The target is a 4Fe-4S ferredoxin-type domain-containing protein from Chloroflexota.

Target sequence: MTQKTFFIRAEACTGCEICRLTCSLVKEKAVNPSRARIAVERLVMDGLMLPHVCLNCKNPPCRAACRRHAIVKDEATGWVTINRERCNNCALCVAACPYAAIVTAADGEVLLCDVCGGSPACVEMCPTGAIRFAERDKGVAGPTDTAAVDIFKTE

Starting minibinder sequence: GLYKYLKEKFYYIAEKYLPILRNHGITSPKEFIEFAFNMVGGEVVKFIEDEFILIVKKENGKYIFKLYDDGEEKLVIESKSFSEAIDKFLKELQ

Computed backbone of the complex, before any changes:
């Protein structure tokens, strides 16, 4: 009944990028943040730092865009994952994500957060709590729109 | 020489990431290597910057540091002690 997802508190983010470092360590066993499944955008006009991570949408636009049927959502956990056997790295899902949460690596591989099996390292290492992993609000539908300011306010 | 180049490449990696880790009490190249290795479970970790790759692994009760540049193995350090392996590696870069 209670699926968990990420919540972003941009006002708490300092832009330190430890989340990217730790993600690459956990996922790739390497200090190589370019392959992290999370990014930090500098919103200069707003004076904010904004972490981008897959929010495990209820109705994922990335899945709808995937012509290879490589993107699946587990109905029990709510997690969105890529079936690497089906994926051809065409990056249609990257363009479809309203949160810019899907990463294309330098070699063209499409990378998506897998929630670290339920214990996200980026949450554990975030010094300010800007990235949280908590029970989904009943009012949060899987976003297909860019009400980005509202979705990044998790109060 | 060769070791000067390898020193510059490794310390470039360390200088990039140590400021990120300072808030977690990690402030030296040795602590950086320890943090990364322990974070991945203490078996194998890589430090990658373009064509420079340092591989740190535990194998058969030994800790092995292998450094590659552009696919070519440039340095190998082995020790039964992780702390000593790190010290030897950093000493070689002096």
């Amino acid at each position: 009944m209670t699926q968990k997802t990420f919540f972003i508190r941009a006002e708490a983010c300092t832009g330190c990028e430890i989340c990217r470092l730790t993600c690459s360590l956990v996922k790739e066993k390497a200090v190589n943040p370019s392959r992290a499944r999370i990014a930090v955008e500098r919103l200069v006009m707003d004076g904010l730092m904004l972490p981008h991570v897959c929010l495990n949408c209820k109705n994922p636009p990335c899945r709808a865009a995937c012509r290879r049927h490589a993107i699946v959502k587990d109905e029990a956990t709510g997690w969105v994952t890529i079936n690497r056997e089906r994926c051809n790295n065409c990056a249609l899902c990257v363009a479809a994500c309203p949160y810019a949460a899907i990463v294309t690596a330098a070699d063209g591989e499409v990378l998506l957060c897998d929630v670290c099996g339920g214990s996200p390292a980026c949450v554990e290492m975030c010094p300010t709590g800007a990235i949280r992993f908590a029970e989904r609000d009943k009012g949060v539908a899987g976003p297909t729109d860019t009400a980005a300011v509202d979705i990044f306010k998790t109060e | 020489g060769l070791y000067k180049y390898l020193k510059e490449k490794f310390y470039y990696i360390a200088e990039k990431y140590l400021p990120i880790l300072r808030n977690h009490g990690i402030t030296s190249p040795k602590e950086f290597i320890e943090f990364a290795f322990n974070m991945v479970g203490g078996e194998v970790v890589k430090f990658i910057e373009d064509e420079f790759i340092l591989i740190v692994k535990k194998e058969n009760g030994k800790y092995i540091f292998k450094l590659y540049d552009d696919g070519e193995e440039k340095l190998v350090i082995e020790s039964k002690s992780f702390s000593e392996a790190i010290d030897k590696f950093l000493k070689e870069l002096q």

All structures and binding effects described here were predicted by computation, and none was measured in the laboratory.

## Round 1: Ile48Val

All told, the Ile48Val variant was predicted to bind the target no differently. In the binder's first strand, either residue made a backbone hydrogen bond to target Val31 and rested against target Asn32, so the extra carbon of isoleucine seemed dispensable. Binder Ala36 lost touch with target Leu25, at no apparent cost. The parent sequence kept Ile48.

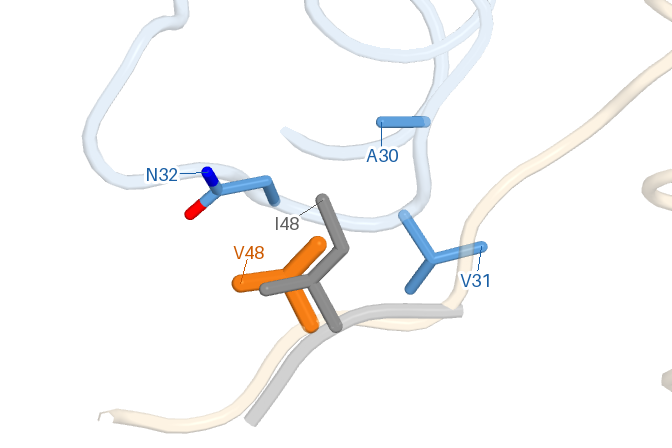
Ile48Val beside target Ala30, Val31 and Asn32, with the old side chain gray, the new one orange and target residues blue. Only one of the repeated predictions is pictured each time, with dashes for its possible hydrogen bonds; the text goes by what most predictions agree on, which may be fewer bonds.

## Round 2: Ala36Leu

After Ala36Leu, the modeled binder held the target far more loosely than the parent sequence did. Alanine, in the second helix, had touched only target Leu25, whereas leucine also reached target Leu21 and Val31. Its neighbors shifted, however: among other changes, binder Phe32 lost target Val31 and binder Met39 lost target Leu25. The larger side chain probably crowded an already well-filled patch, and it was dropped.

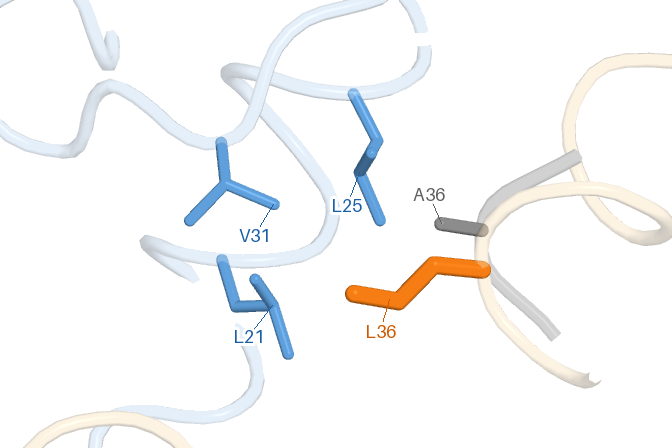
Ala36Leu with target Leu21, Leu25 and Val31.

## Round 3: Val45Phe

Val45Phe was computed to be a strongly affinity-reducing mutation. The valine, in the first strand, had only grazed target Leu25, Lys29 and Ala30. With phenylalanine, the binder could not be placed reliably on the target, perhaps because the ring had no room beside the paired backbones. Valine stayed.

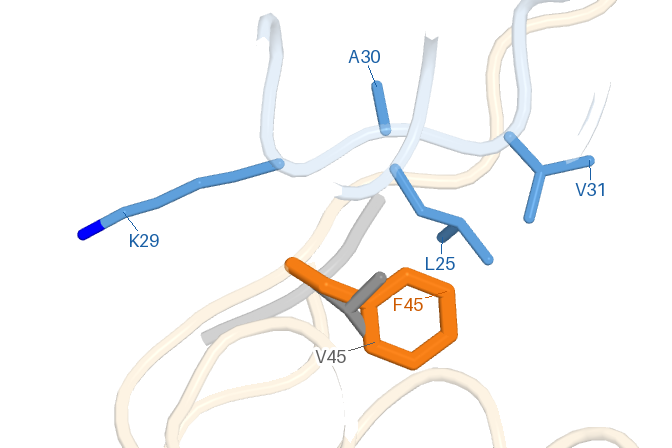
Val45Phe near target Leu25, Lys29, Ala30 and Val31.

## Round 4: Phe35Gly

Phe35Gly seemed to hurt predicted binding badly. From the second helix, the phenylalanine had lain against target Met125, a favorable pairing of aromatic ring and sulfur-bearing side chain. The glycine variant gave no trustworthy complex and was discarded. Losing that hydrophobic cover, destabilizing the helix, or both could have been responsible.

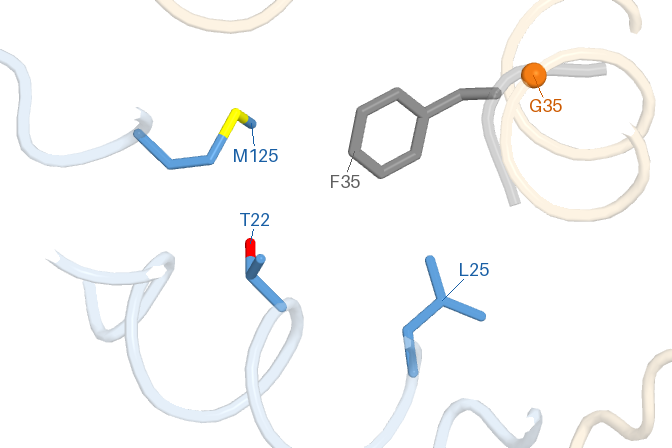
Phe35Gly near target Thr22, Leu25 and Met125.

## Round 5: Val45Ile

The modeled complex suggested that Val45Ile greatly loosened binding relative to the parent sequence. Isoleucine turned valine's glancing contact with target Leu25 into a full one, but binder Ala36 lost that same residue. Taken with the phenylalanine result, this implied that position 45 had little room for even one more carbon. Valine was again retained.

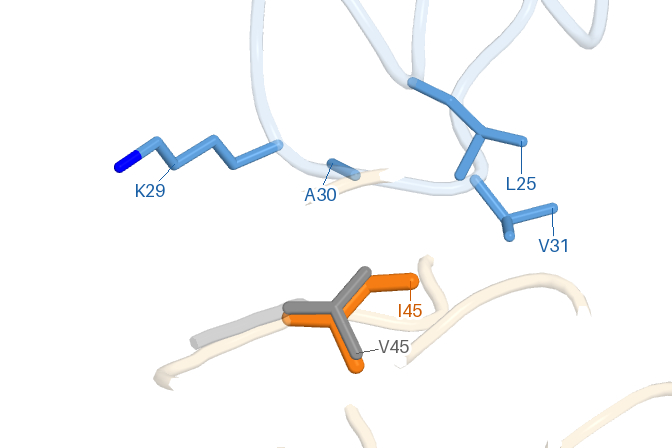
Val45Ile with target Leu25, Lys29, Ala30 and Val31.

## Round 6: His24Tyr

Overall, the His24Tyr variant was predicted to bind more strongly. In the first helix, histidine had touched target Ile18 and Met125 and formed a hydrogen bond to the Met125 backbone. Tyrosine gave up Ile18 but kept both interactions with Met125. Its larger ring may have suited the methionine better, although the contacts alone did not explain the gain. Tyr24 entered the parent sequence.

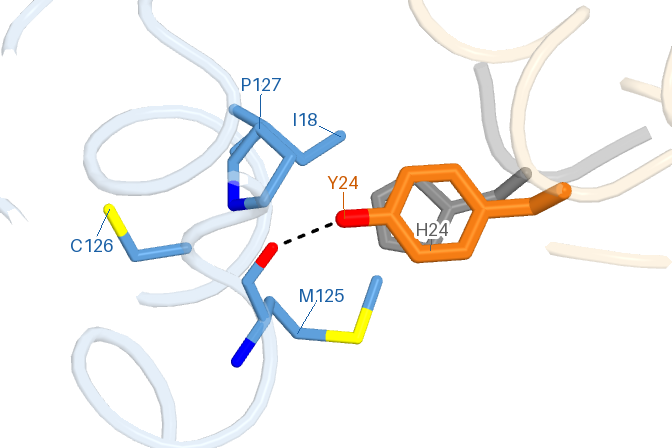
His24Tyr with target Ile18, Met125, Cys126 and Pro127.

## Round 7: Leu21Phe

With Leu21Phe, the binder's predicted grip was far weaker than that of the parent sequence. Binder Leu21, in the first helix, had nestled against target Ile18 and the target's own Leu21. Phenylalanine left the binding mode uncertain and was rejected. It preserved hydrophobicity, so the likely problem was fitting a broad, rigid ring among these aliphatic side chains.

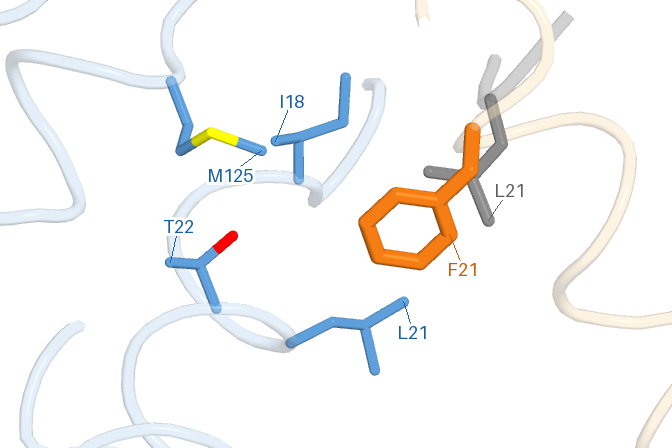
Binder Leu21Phe near target Ile18, Leu21, Thr22 and Met125.

## Round 8: Phe47Asp

In the computed complex, Phe47Asp was a severely affinity-reducing mutation. The phenylalanine had covered target Val31 from the first strand, between two binder residues that hydrogen-bonded to the target backbone. No dependable arrangement emerged with aspartate, presumably because a short, charged side chain was costly to bury against valine. The mutation was not kept.

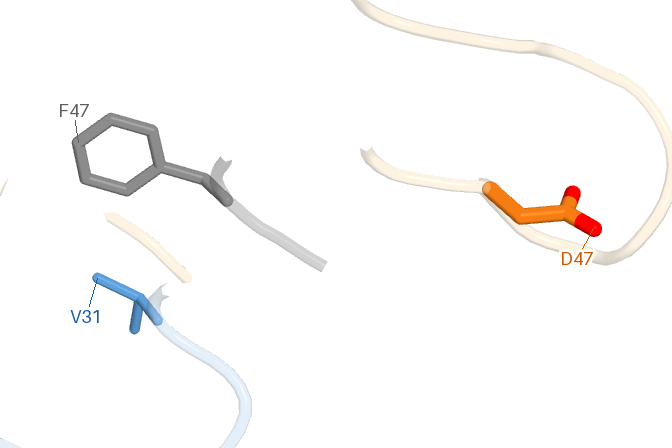
Phe47Asp beside target Val31, with the variant laid onto the earlier design's pose.

## Round 9: Lys46Arg

Lys46Arg appeared to hurt predicted binding. The lysine, in the first strand, had made backbone hydrogen bonds with target Lys29 and Val31 and leaned on target Ala30. Arginine preserved all of this, along with the positive charge, and added a hydrogen bond to the backbone of target Glu28. The contacts thus offered no explanation for the decline, and lysine remained.

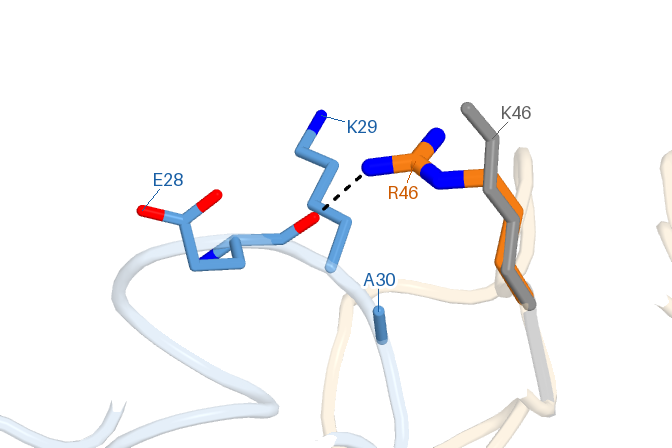
Lys46Arg with target Glu28, Lys29 and Ala30.

## Round 10: Tyr17Ile

Modeling suggested that Tyr17Ile loosened binding considerably. From the first helix, tyrosine had spanned target Leu21 and Pro33, whereas isoleucine met only target Cys16. New contacts from binder Ile20 to target Pro127 and from binder Phe32 to target Leu21 did not compensate. The site probably needed the reach and flat face of the ring, which the parent sequence retained.

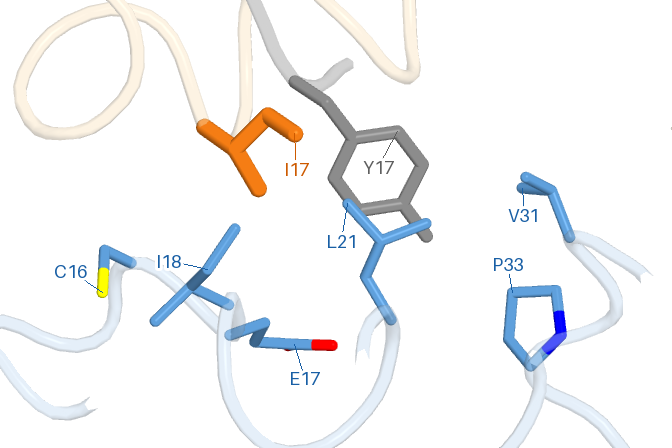
Tyr17Ile with target Cys16, Glu17, Ile18, Leu21, Val31 and Pro33.

## Round 11: Val40Ala

On balance, the Val40Ala variant was expected to bind more strongly. Valine, in the second helix, had touched target Leu25 and Lys29, and alanine kept only Lys29. Meanwhile binder Met39 gained contact with target Val26, and binder Val44 with target Lys29. Replacing a beta-branched residue with a smaller, helix-favoring one may have let this region settle closer. Ala40 joined Tyr24 in the parent sequence.

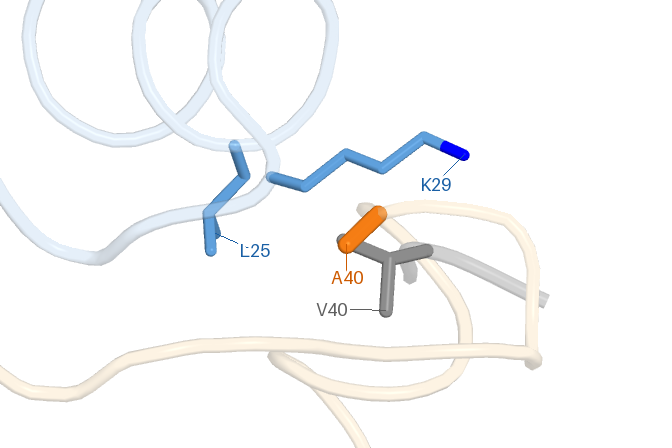
Val40Ala with target Leu25 and Lys29.

## Round 12: Lys46His

After Lys46His, the binder was predicted to hold on far more loosely than the parent sequence. Where lysine had lain along target Ala30 and paired its backbone with target Lys29 and Val31, histidine yielded no convincing complex and was set aside. Since arginine had done less damage, a long, positive side chain may have mattered here, with slender lysine fitting best.

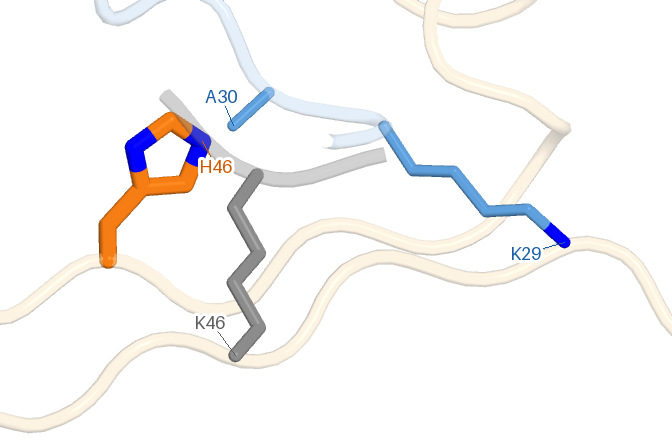
Lys46His beside target Lys29 and Ala30, with the variant laid onto the earlier design's pose.

## Round 13: Asn23Gln

For the modeled complex, Asn23Gln was essentially affinity-neutral. The asparagine, in the first helix, had made no consistent contact with the target, and the longer glutamine merely brushed target Pro127. This looked like a rim position, able to accept either amide. The parent sequence was unchanged.

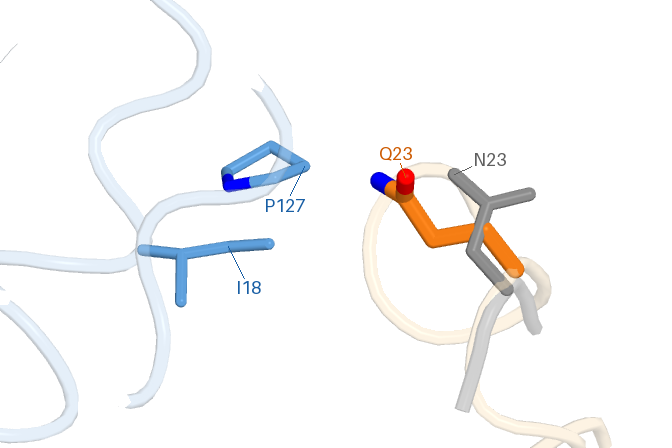
Asn23Gln near target Ile18 and Pro127.

## Round 14: Ile20Val

Ile20Val seemed to do next to nothing to predicted binding. Both residues sat against target Cys16 and Ile18 from the first helix. Binder Tyr17 picked up target Ile18 and binder Ala40 picked up target Leu25, while binder Phe32 lost target Val31. Isoleucine's extra carbon apparently contributed little, but with no gain the mutation was not adopted.

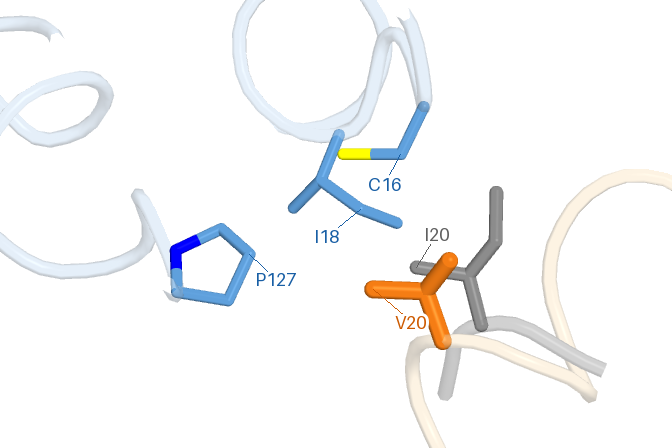
Ile20Val with target Cys16, Ile18 and Pro127.

## Round 15: Ala36Val

The model indicated that Ala36Val sharply loosened binding compared with the parent sequence. Valine kept alanine's contact with target Leu25 and added target Val31, and binder Ala40 also reached Leu25. Yet binder Phe32 lost Val31, as it had with leucine here, and binder Val44 lost target Lys29. Both substitutions pointed to a space sized for a methyl group, so alanine stayed.

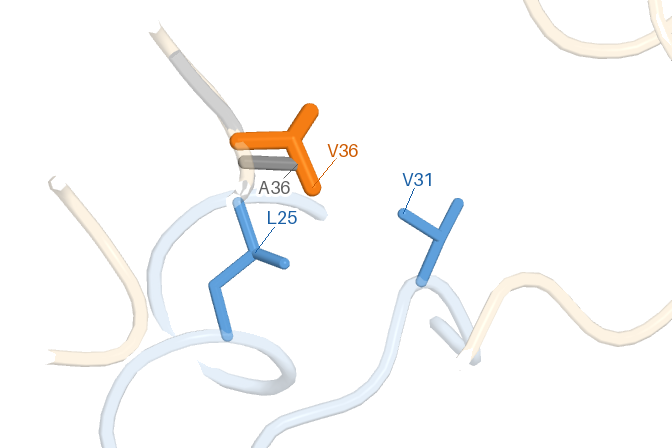
Ala36Val with target Leu25 and Val31.

## Round 16: Phe47Glu

All told, the Phe47Glu variant was predicted to bind far more weakly and was discarded. The ring that had covered target Val31 was gone, and the binder again found no well-defined position. Glutamate's added length did nothing to rescue what aspartate had lost, suggesting that this site needed a nonpolar surface and tolerated a carboxylate poorly.

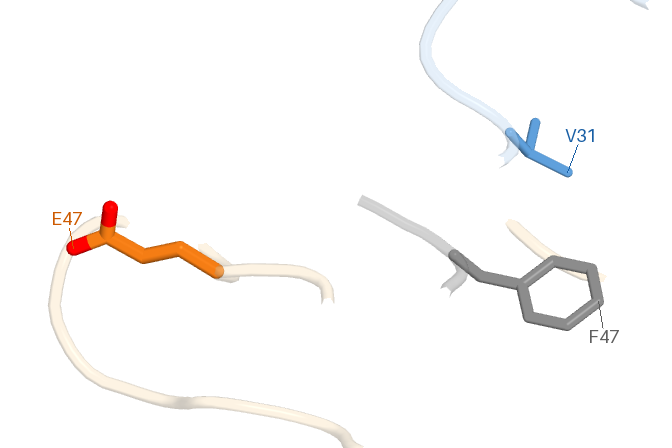
Phe47Glu beside target Val31, with the variant laid onto the earlier design's pose.

## Round 17: Ile20Gly

Following Ile20Gly, the modeled binder held the target more tightly than the parent sequence did. Glycine kept only faint contact with target Cys16 and Ile18, and binder Val44 lost target Lys29. However, binder Tyr17 gained target Glu17, and binder Asn23 and Tyr24 both met target Pro127. Removing the side chain may have let the first helix move closer, where trimming it to valine had not been enough. Gly20 was kept.

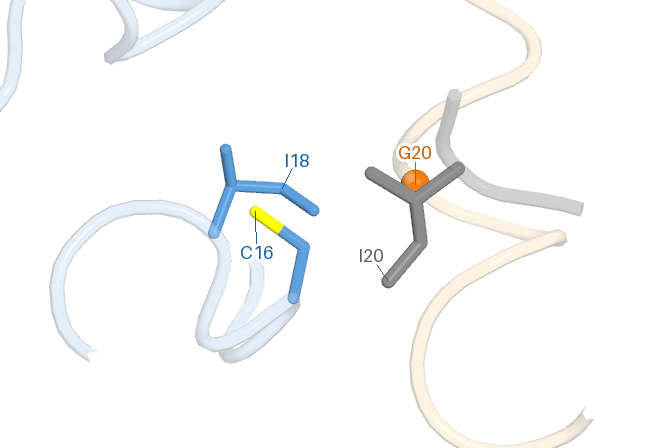
Ile20Gly with target Cys16 and Ile18.

## The final design

The best design carried Ile20Gly + His24Tyr + Val40Ala. It was predicted to bind far more strongly than the starting minibinder, with a confidently modeled interface.

Final sequence: GLYKYLKEKFYYIAEKYLPGLRNYGITSPKEFIEFAFNMAGGEVVKFIEDEFILIVKKENGKYIFKLYDDGEEKLVIESKSFSEAIDKFLKELQ

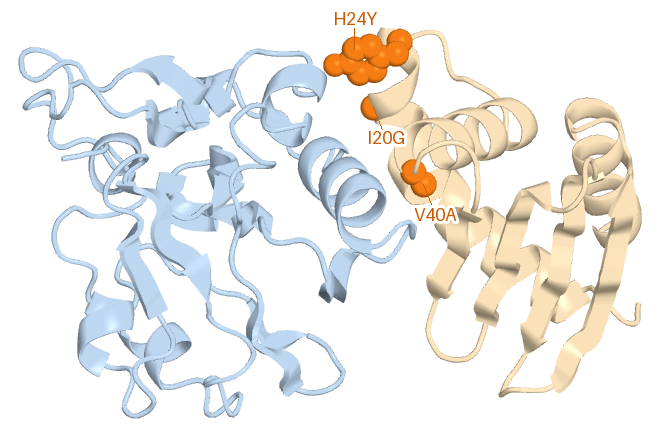
The final complex, with the target pale blue, the binder pale orange and the side chains that differ from the start as orange spheres.

## What this target wants from a binder

The predictions favored two helices covering the target's hydrophobic Ile18, Leu21, Leu25 and Met125, alongside a strand in which binder Lys46 and Ile48 paired with the target backbone at Lys29 and Val31. Lysine was preferred at position 46, while isoleucine and valine served equally at 48.

Aromatic side chains were favored at binder Tyr17, against target Glu17 and Leu21; Tyr24, against target Met125 and Pro127; Phe35, against target Met125; and Phe47, against target Val31. Binder Leu21 suited its aliphatic surroundings. Binder Phe32 and Met39 also contributed hydrophobic contacts, though neither was varied.

Between these anchors the models preferred small residues: glycine at binder position 20, alanine at 36 and 40, and valine over larger side chains at 45. They disfavored added bulk at 21, 36 and 45, acids at 47, arginine or histidine at 46, and loss of the rings at 17 and 35. Extra contacts were no guarantee of tighter predicted binding, and the models often favored a smaller side chain that seemed to let its neighbors reach the target.